# Side-chain replacements in a minibinder against Ribonuclease 3

The target is the RNase III domain of Ribonuclease 3 from Mycoplasmopsis synoviae.

Target sequence: LKAFLQKNNIEYKNIDLFIEATTHKTYSKVNKNSKDYERLEFLGDSLVGFLISDYCVREFSSLEPGELSRLRSKLVDKLALFKIAQKLKVEQIIKTGPKKARNEVLSSSNVLSDVVEALIAAIYLDQG

Starting binder sequence: MKTPEEVFELFEKEGGIKFIPNPKFSVPLMAWIYYIGANAAIGKFEATLEEVIRAYEEYLKKQ

The predicted pose of the binder on its target:
């Protein structure tokens, strides 16, 4: 995890937020005091939507609200976030349960996209 | 590794995307949003997340 943050030039004050963002419930169920990514994913979903909306409104002043909504949906759909997770090799930093649980978790496009959203929330809470 | 100038060129020429200073949010957060947007809007966006973060940092220094 620290190597991933360093490689991407992402500074951090509290690594625990990033550990939480990259922890799947299959790990946290058997490791007391660990948090899974679901609460951060919840926040990250709203952040991505908001920040993309903010950019679209500022940049595309002539688009109608329906057009803005369609554009946002294309930019932040689950498939788009999954492709980003693949490019960043996010599977390499996710904590999961052992062997079979890990293979099932890392084959899920939803899990990979959820971790991207959770990482965005961790950056927001840690750095603003 | 692409320079900040090469990244700016990818954003403007390939996607018609301009950096917009947003002092309400941190550099890595805004750069990540730009990275998401570029990957969705540009068919083959070849800059890395690290390169986008560096480019946005340099852009802000020049503002």

Every binding outcome here is computed from a predicted structure, and nothing is measured.

## 1. Leu29Tyr, Phe45Ile and Glu57Asn

With Leu29Tyr, Phe45Ile and Glu57Asn, predicted binding deteriorates sharply versus the running best, which is the starting design. Originally, Leu29 in the binder's second helix rests against target Leu51 and Tyr124, the loop backbone at Phe45 hydrogen-bonds to target Lys87, and Glu57 grazes target Asn9. The variant cannot be placed reliably. A larger, more polar tyrosine may fit the leucine's site poorly, but its effect is not isolated.

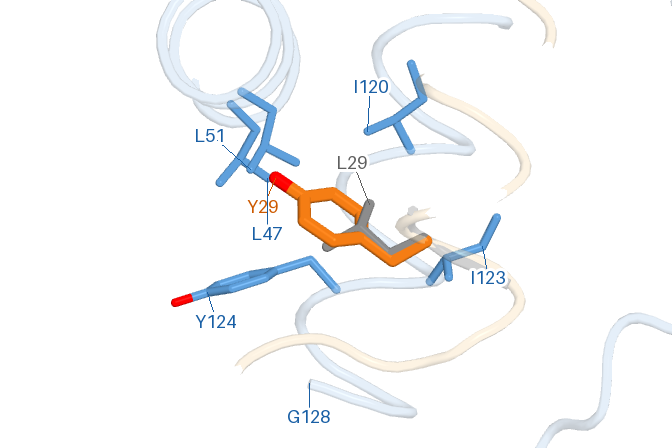
Leu29Tyr, with the old side chain gray, the new one orange, and target residues including Leu51 and Tyr124 blue. Each close-up shows one of several predicted models, with close polar atoms joined by dashes; the text goes by what most predictions agree on, which may be fewer bonds.

## 2. Pro28Ile

Modelling Pro28Ile suggests much poorer binding to the target. Pro28, early in the second helix, lies against target Ile123 and Gln127, whereas the isoleucine variant has no dependable pose. Proline restricts the backbone, so it may help set the local geometry in this design.

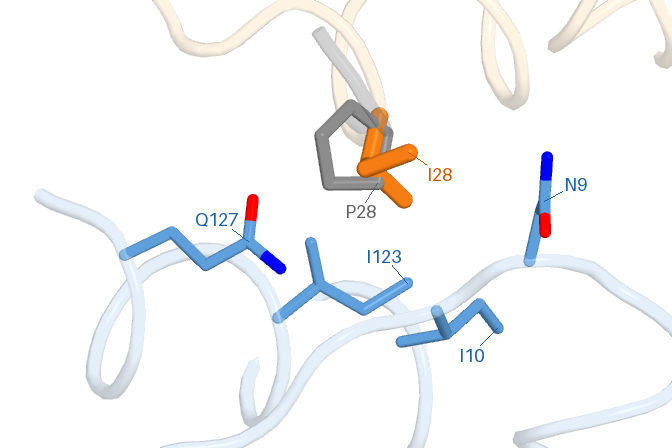
Pro28Ile beside target Asn9, Ile10, Ile123 and Gln127.

## 3. Pro28Arg, Met30Ala and Ala40Val

The binder carrying Pro28Arg, Met30Ala and Ala40Val is predicted to underperform the running best. Arg28 trades proline's contacts for hydrogen bonds to target Asn9 and a salt bridge with target Glu11. Along the same helix, position 30 loses a faint contact with target Leu51, while position 40 still meets target Leu75. Polar bonds must repay the cost of displacing water, which may be why adding them does not rescue this combination.

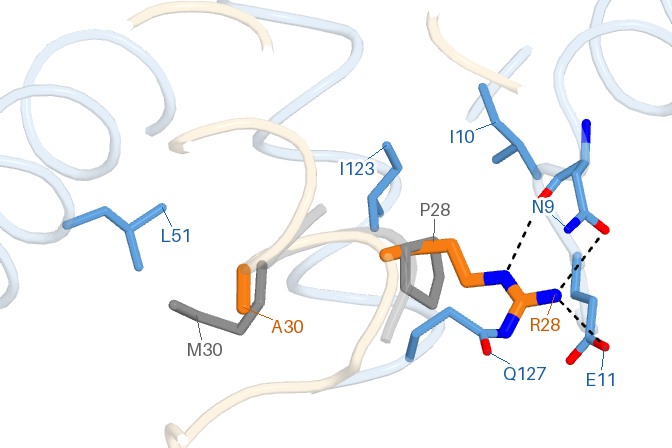
Pro28Arg and Met30Ala with target Asn9, Glu11, Leu51, Ile123 and Gln127.

## 4. Ser26Gln, Leu29Tyr and Ile33Leu

In the Ser26Gln, Leu29Tyr and Ile33Leu variant, predicted recognition of the target is far poorer than in the running best. The binder's loop residue Ser26 normally hydrogen-bonds to the backbone of target Gly128, while Leu29 and Ile33 share target Leu51. No trustworthy arrangement emerges once all three change. Tyrosine at 29 is again a suspect, though either companion could contribute.

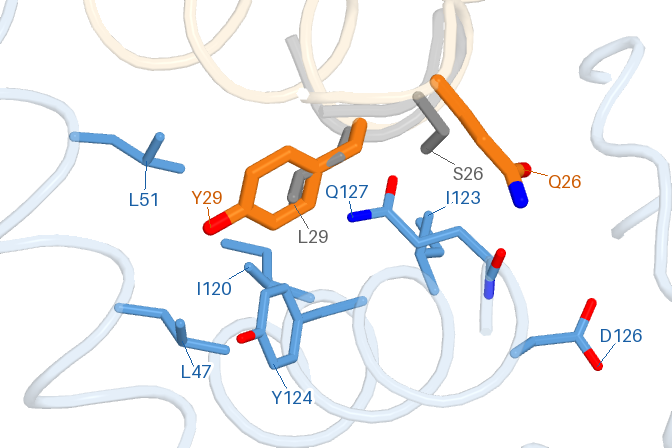
Leu29Tyr and Ser26Gln near target Leu51, Ile123, Tyr124 and Gln127.

## 5. Lys18Leu, Phe25Ile and Arg54Gln

With Lys18Leu, Phe25Ile and Arg54Gln, computed binding falls below that of the running best. The loop residue Phe25 spans target Phe50, Leu51, Tyr124 and Gly128, but isoleucine reaches only Leu51. Leu18 keeps a backbone hydrogen bond to target Tyr55 and adds contact with target Glu59, and position 54 remains peripheral. Losing the broad aromatic face is a plausible cause, although it is not tested alone.

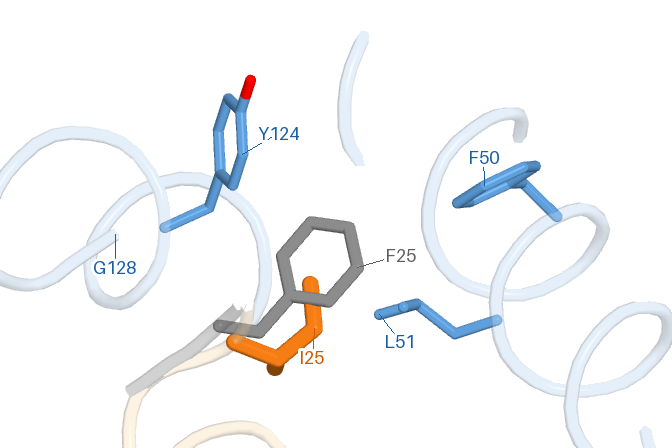
Phe25Ile with target Phe50, Leu51, Tyr124 and Gly128.

## 6. Ile36Thr, Leu49Ala and Glu57Asp

Modelling Ile36Thr, Leu49Ala and Glu57Asp suggests far weaker binding. In the running best, Ile36 in the second helix meets target Leu81 and Ile84, Leu49 in the third meets target Asn8 and Leu88, and Glu57 is marginal. The variant's position on the target is uncertain. Trimming two hydrophobic side chains may leave too little surface to cover this largely nonpolar patch.

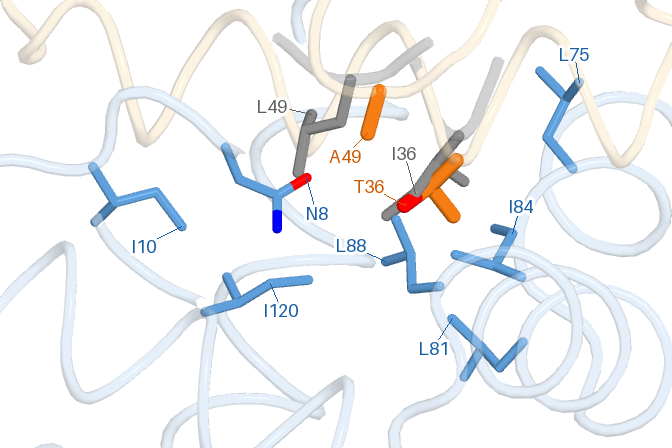
Ile36Thr and Leu49Ala near target Asn8, Leu81, Ile84 and Leu88.

## 7. Ile36Glu

The binder carrying Ile36Glu is expected to fall far short of the running best. A carboxylate replaces the hydrocarbon that faces target Leu81 and Ile84, and no reliable complex results. The likely difficulty is burying a charge among side chains that cannot compensate for it.

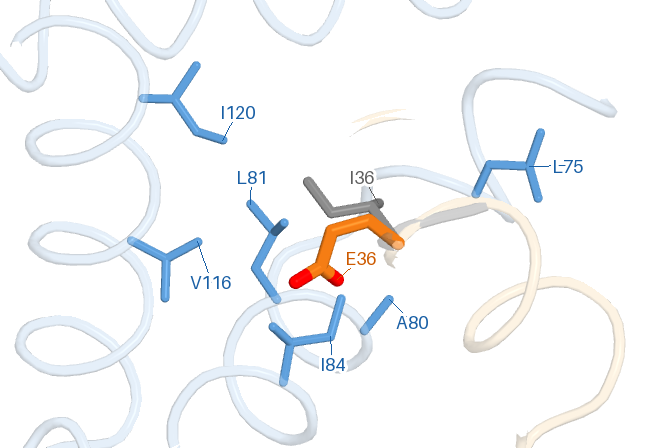
Ile36Glu, laid onto the earlier design's pose, near target Leu75, Leu81 and Ile84.

## 8. Ile36Asn

In the Ile36Asn variant, predicted recognition is poorer than in the running best. The binder shifts, so that Asn36 meets target Ile84 and Leu88 and no longer Leu81, while binder Leu29 and Ile33 both leave target Leu51. A neutral amide seems less disruptive than a charge, but neither suits this nonpolar site as well as isoleucine.

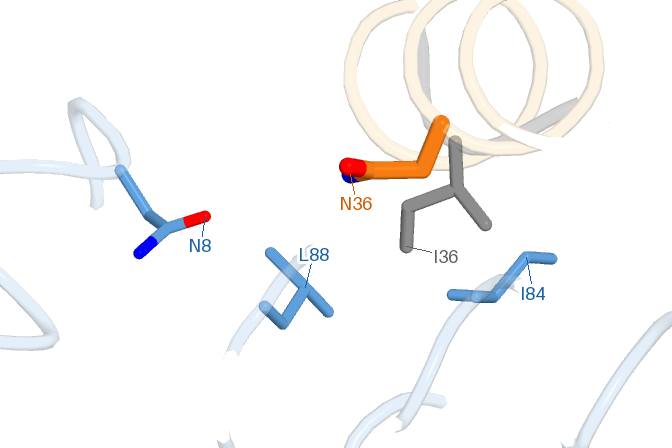
Ile36Asn, with the old binder laid onto the new pose, beside target Asn8, Ile84 and Leu88.

## 9. Leu29Tyr, Ile33Met and Asn39Asp

With Leu29Tyr, Ile33Met and Asn39Asp, modelled binding drops steeply versus the running best. These second-helix replacements alter two contacts with target Leu51 and the amide that hydrogen-bonds to target Lys87. The new contacts cannot be assigned with confidence. Every variant containing Tyr29 fares badly, which suggests limited room there without proving it.

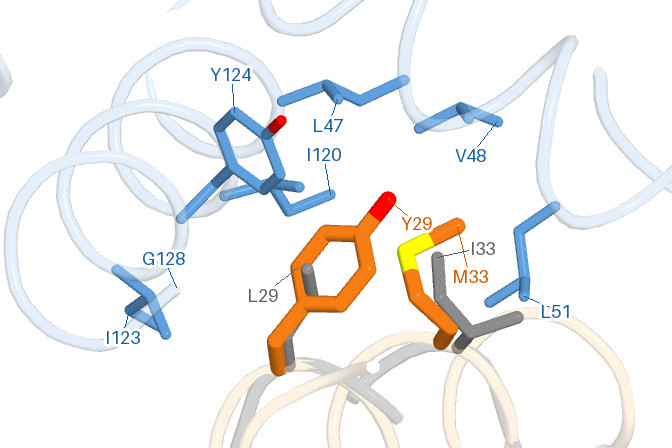
Leu29Tyr and Ile33Met near target Val48, Leu51, Ile123 and Tyr124.

## 10. Ile17Phe

Modelling Ile17Phe suggests essentially unchanged binding. In this binder loop, isoleucine only skims target Tyr55, whereas phenylalanine settles against it. Elsewhere, binder Asn22 gains a hydrogen bond to target Asp54, and binder Ile36 loses target Ile84. The gains and the loss may cancel, and the replacement is not kept.

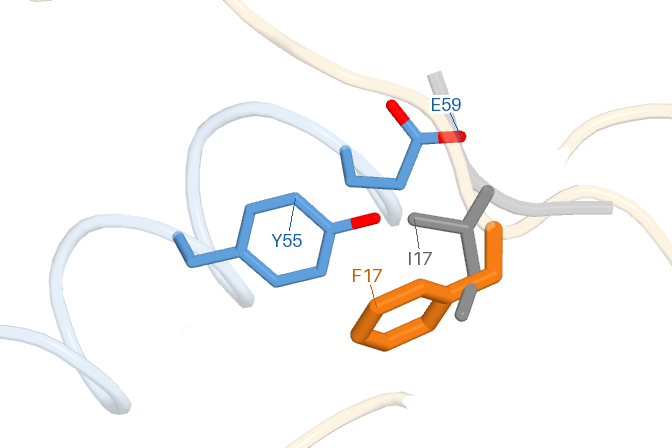
Ile17Phe beside target Tyr55 and Glu59.

## 11. Phe25Trp, Ser26Thr and Ala41Arg

The binder carrying Phe25Trp, Ser26Thr and Ala41Arg is predicted to trail the running best by a wide margin. Two replacements enlarge the loop residues beside target Gly128, and the third puts a long, charged side chain where alanine brushes target Leu75. Crowding or misplaced charge could be responsible, but without a credible pose the two cannot be distinguished.

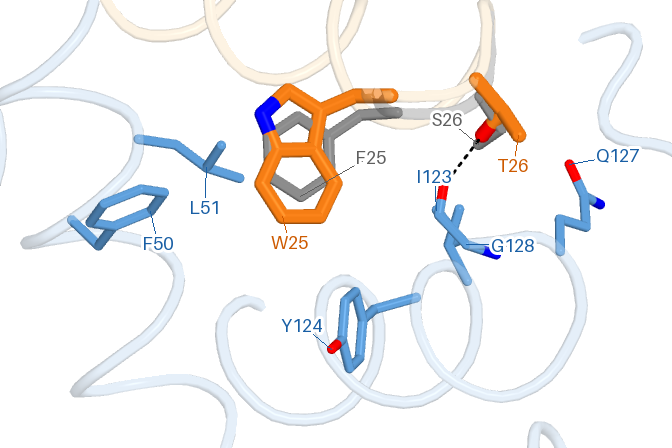
Phe25Trp and Ser26Thr with target Phe50, Leu51, Tyr124, Gln127 and Gly128.

## 12. Ser26Asn

In the Ser26Asn variant, computed recognition is poorer than in the running best. Serine bonds to the backbone of target Gly128 through both its own backbone and its hydroxyl. Asparagine gives up those bonds for one to the backbone of target Ile123, a residue that binder Pro28 stops touching. Serine's short reach appears to matter more than polarity alone.

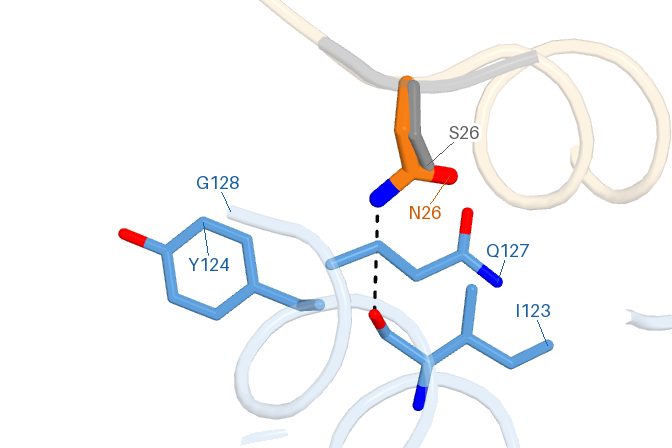
Ser26Asn beside target Ile123, Tyr124, Gln127 and Gly128.

## 13. Leu29Ile

With Leu29Ile, predicted binding holds about steady versus the running best. The side chain keeps target Tyr124 and exchanges target Leu51 for Ile120 and Ile123. One set of hydrophobic contacts apparently substitutes for another when size is conserved. The starting design remains the running best.

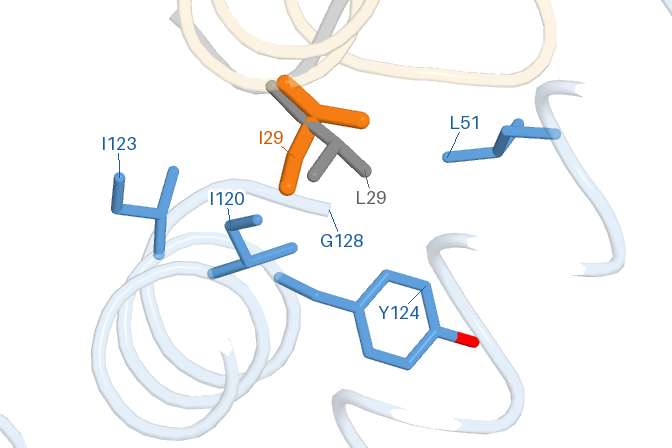
Leu29Ile among target Leu51, Ile120, Ile123 and Tyr124.

## 14. Trp32Phe

Modelling Trp32Phe suggests much better binding, and this variant becomes the running best. In the middle of the second helix, either ring contacts target Leu88, Ile120 and Ile123. Phenylalanine gives up target Ile10 and reaches target Val116, while binder Ile36 loses target Ile84.

This lone replacement accounts for the gain. The smaller ring probably fits better among these aliphatic side chains, and it has no indole NH needing a partner.

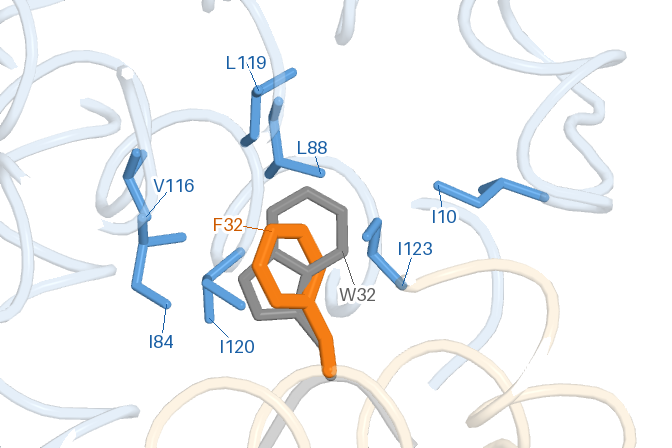
Trp32Phe among target Ile10, Leu88, Val116, Ile120 and Ile123.

## 15. Ser26Asn, Arg54Met and Glu57His

The binder carrying Ser26Asn, Arg54Met and Glu57His is predicted to do far worse than the running best, which now contains Phe32. Asn26 again forfeits the bonds to target Gly128. In the third helix, position 54 still grazes target Asn9, and position 57 loses its faint contact there. Variant 12 makes Asn26 a likely contributor, though the contacts do not clearly explain the larger drop.

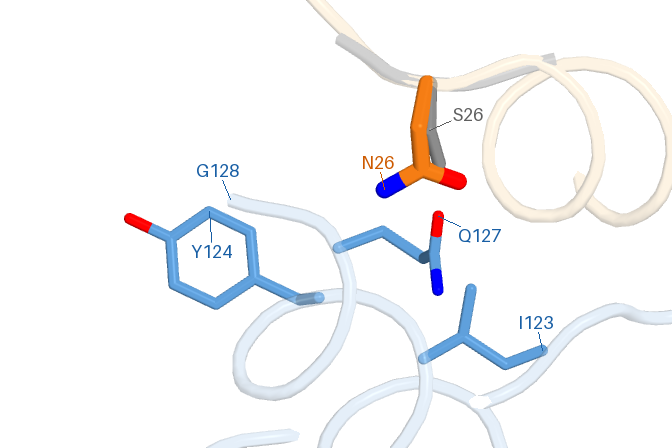
Ser26Asn near target Ile123, Tyr124, Gln127 and Gly128.

## 16. Asn22His, Leu29Ala and Phe45Asp

In the Asn22His, Leu29Ala and Phe45Asp variant, expected recognition is much poorer than in the running best. Beforehand, Asn22 bonds to target Asp54, Leu29 covers target Leu51 and Tyr124, and the Phe45 backbone bonds to target Lys87. Afterwards, no placement is convincing. Alanine may leave a hydrophobic gap, but either loop replacement could also matter.

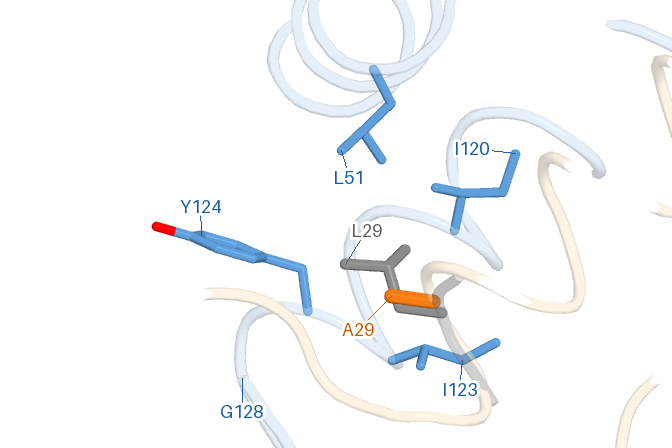
Leu29Ala with target Leu51, Ile120, Ile123 and Tyr124.

## 17. Pro28Ile, Gly37Ile and Glu46Asp

With Pro28Ile, Gly37Ile and Glu46Asp, predicted binding improves over the running best, and all three are carried forward. Ile28 keeps target Ile123 and adds Ile10 and Glu11. Where Gly37 in the second helix only brushes target Leu75, Ile37 lies against target Ile52 and Tyr55. Loop position 46 makes no lasting contact in either form. Meanwhile, binder Leu29 gains target Ile123, and binder Ile33 and Ile36 lose target Val48 and Leu81, respectively.

Added hydrophobic coverage plausibly helps, yet Pro28Ile alone is strongly unfavorable in variant 2. Its effect may depend on Phe32 or on its companions, so no single replacement earns the credit.

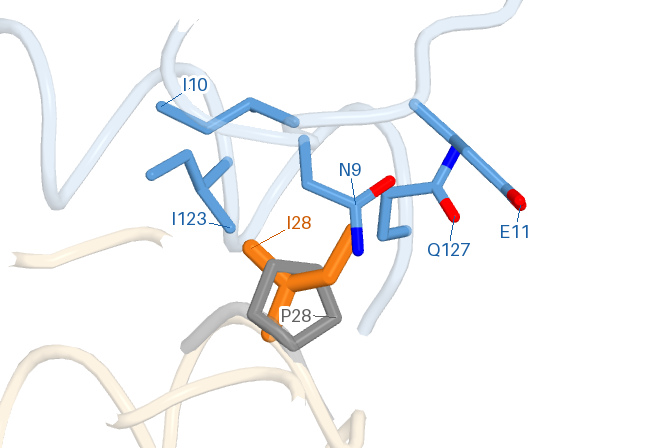
Pro28Ile with target Ile10, Glu11, Ile123 and Gln127.

## 18. Phe25Tyr

Modelling Phe25Tyr suggests little change in binding, and the running best keeps phenylalanine. Both rings contact target Phe50, Leu51 and Tyr124. The site appears to accept an added hydroxyl on a ring of the same shape without rewarding it.

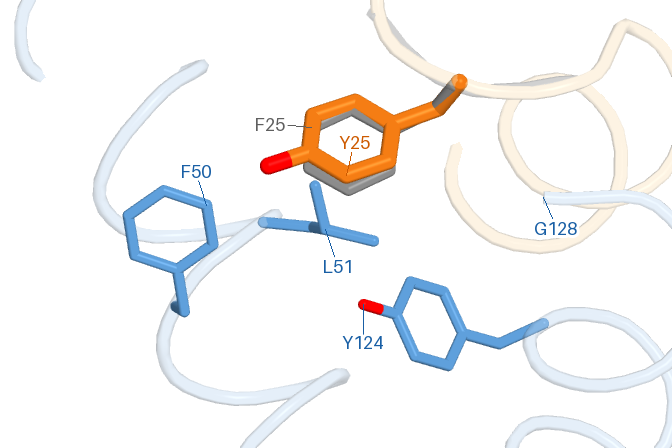
Phe25Tyr beside target Phe50, Leu51, Tyr124 and Gly128.

## 19. Phe8Ile

The binder carrying Phe8Ile is predicted to roughly match the running best. Neither side chain at this first-helix position makes persistent contact with the target, which probably explains the indifference. The replacement is not adopted.

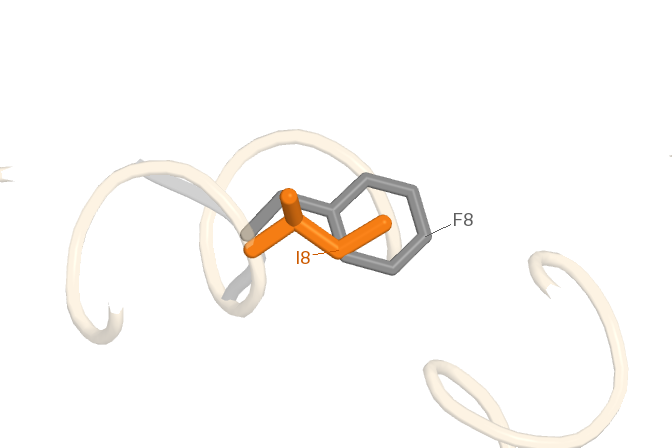
Phe8Ile, with no target residue near enough to be drawn.

## What the target wants from a binder

The best design overall is variant 17, combining Trp32Phe with Pro28Ile, Gly37Ile and Glu46Asp. Its interface is modelled with confidence, and its predicted binding is far better than that of the starting design.

Final binder sequence: MKTPEEVFELFEKEGGIKFIPNPKFSVILMAFIYYIIANAAIGKFDATLEEVIRAYEEYLKKQ

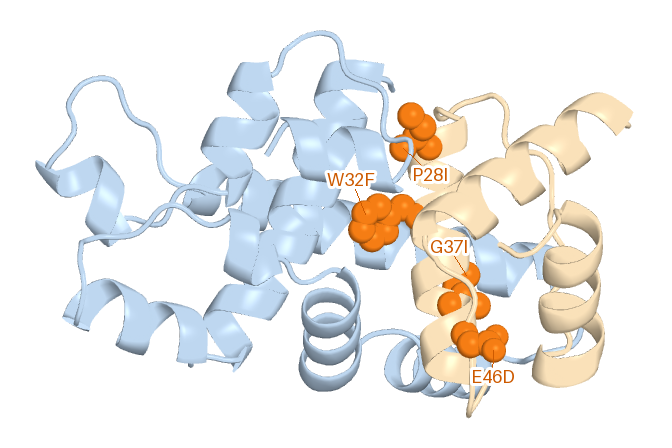
The final complex, with the target pale blue, the binder pale orange, and side chains that differ from the start as orange spheres.

The predictions favor a well-fitted hydrophobic face on the binder's second helix. The clearest preference is phenylalanine over tryptophan at 32, facing target Leu88, Val116, Ile120 and Ile123. Leucine or isoleucine suits 29, and isoleucines at 28 and 37 extend the face in the final combination. Binder Ile33, Tyr34, Tyr35, Ala40 and, from the third helix, Leu49 add further contact, although none is tested alone.

Around this face, the predictions favor phenylalanine or tyrosine at 25 and serine at 26, bonded to the backbone of target Gly128. The final model also has hydrogen bonds from binder Asn22 to target Asp54, and from binder Asn39 and the Phe45 backbone to target Lys87.

The predictions argue against asparagine at 26 and, in the starting design, against polar or charged residues at 36 and isoleucine alone at 28. Tyrosine or alanine at 29 and isoleucine or tryptophan at 25 also look unfavorable, though that evidence comes only from combined replacements.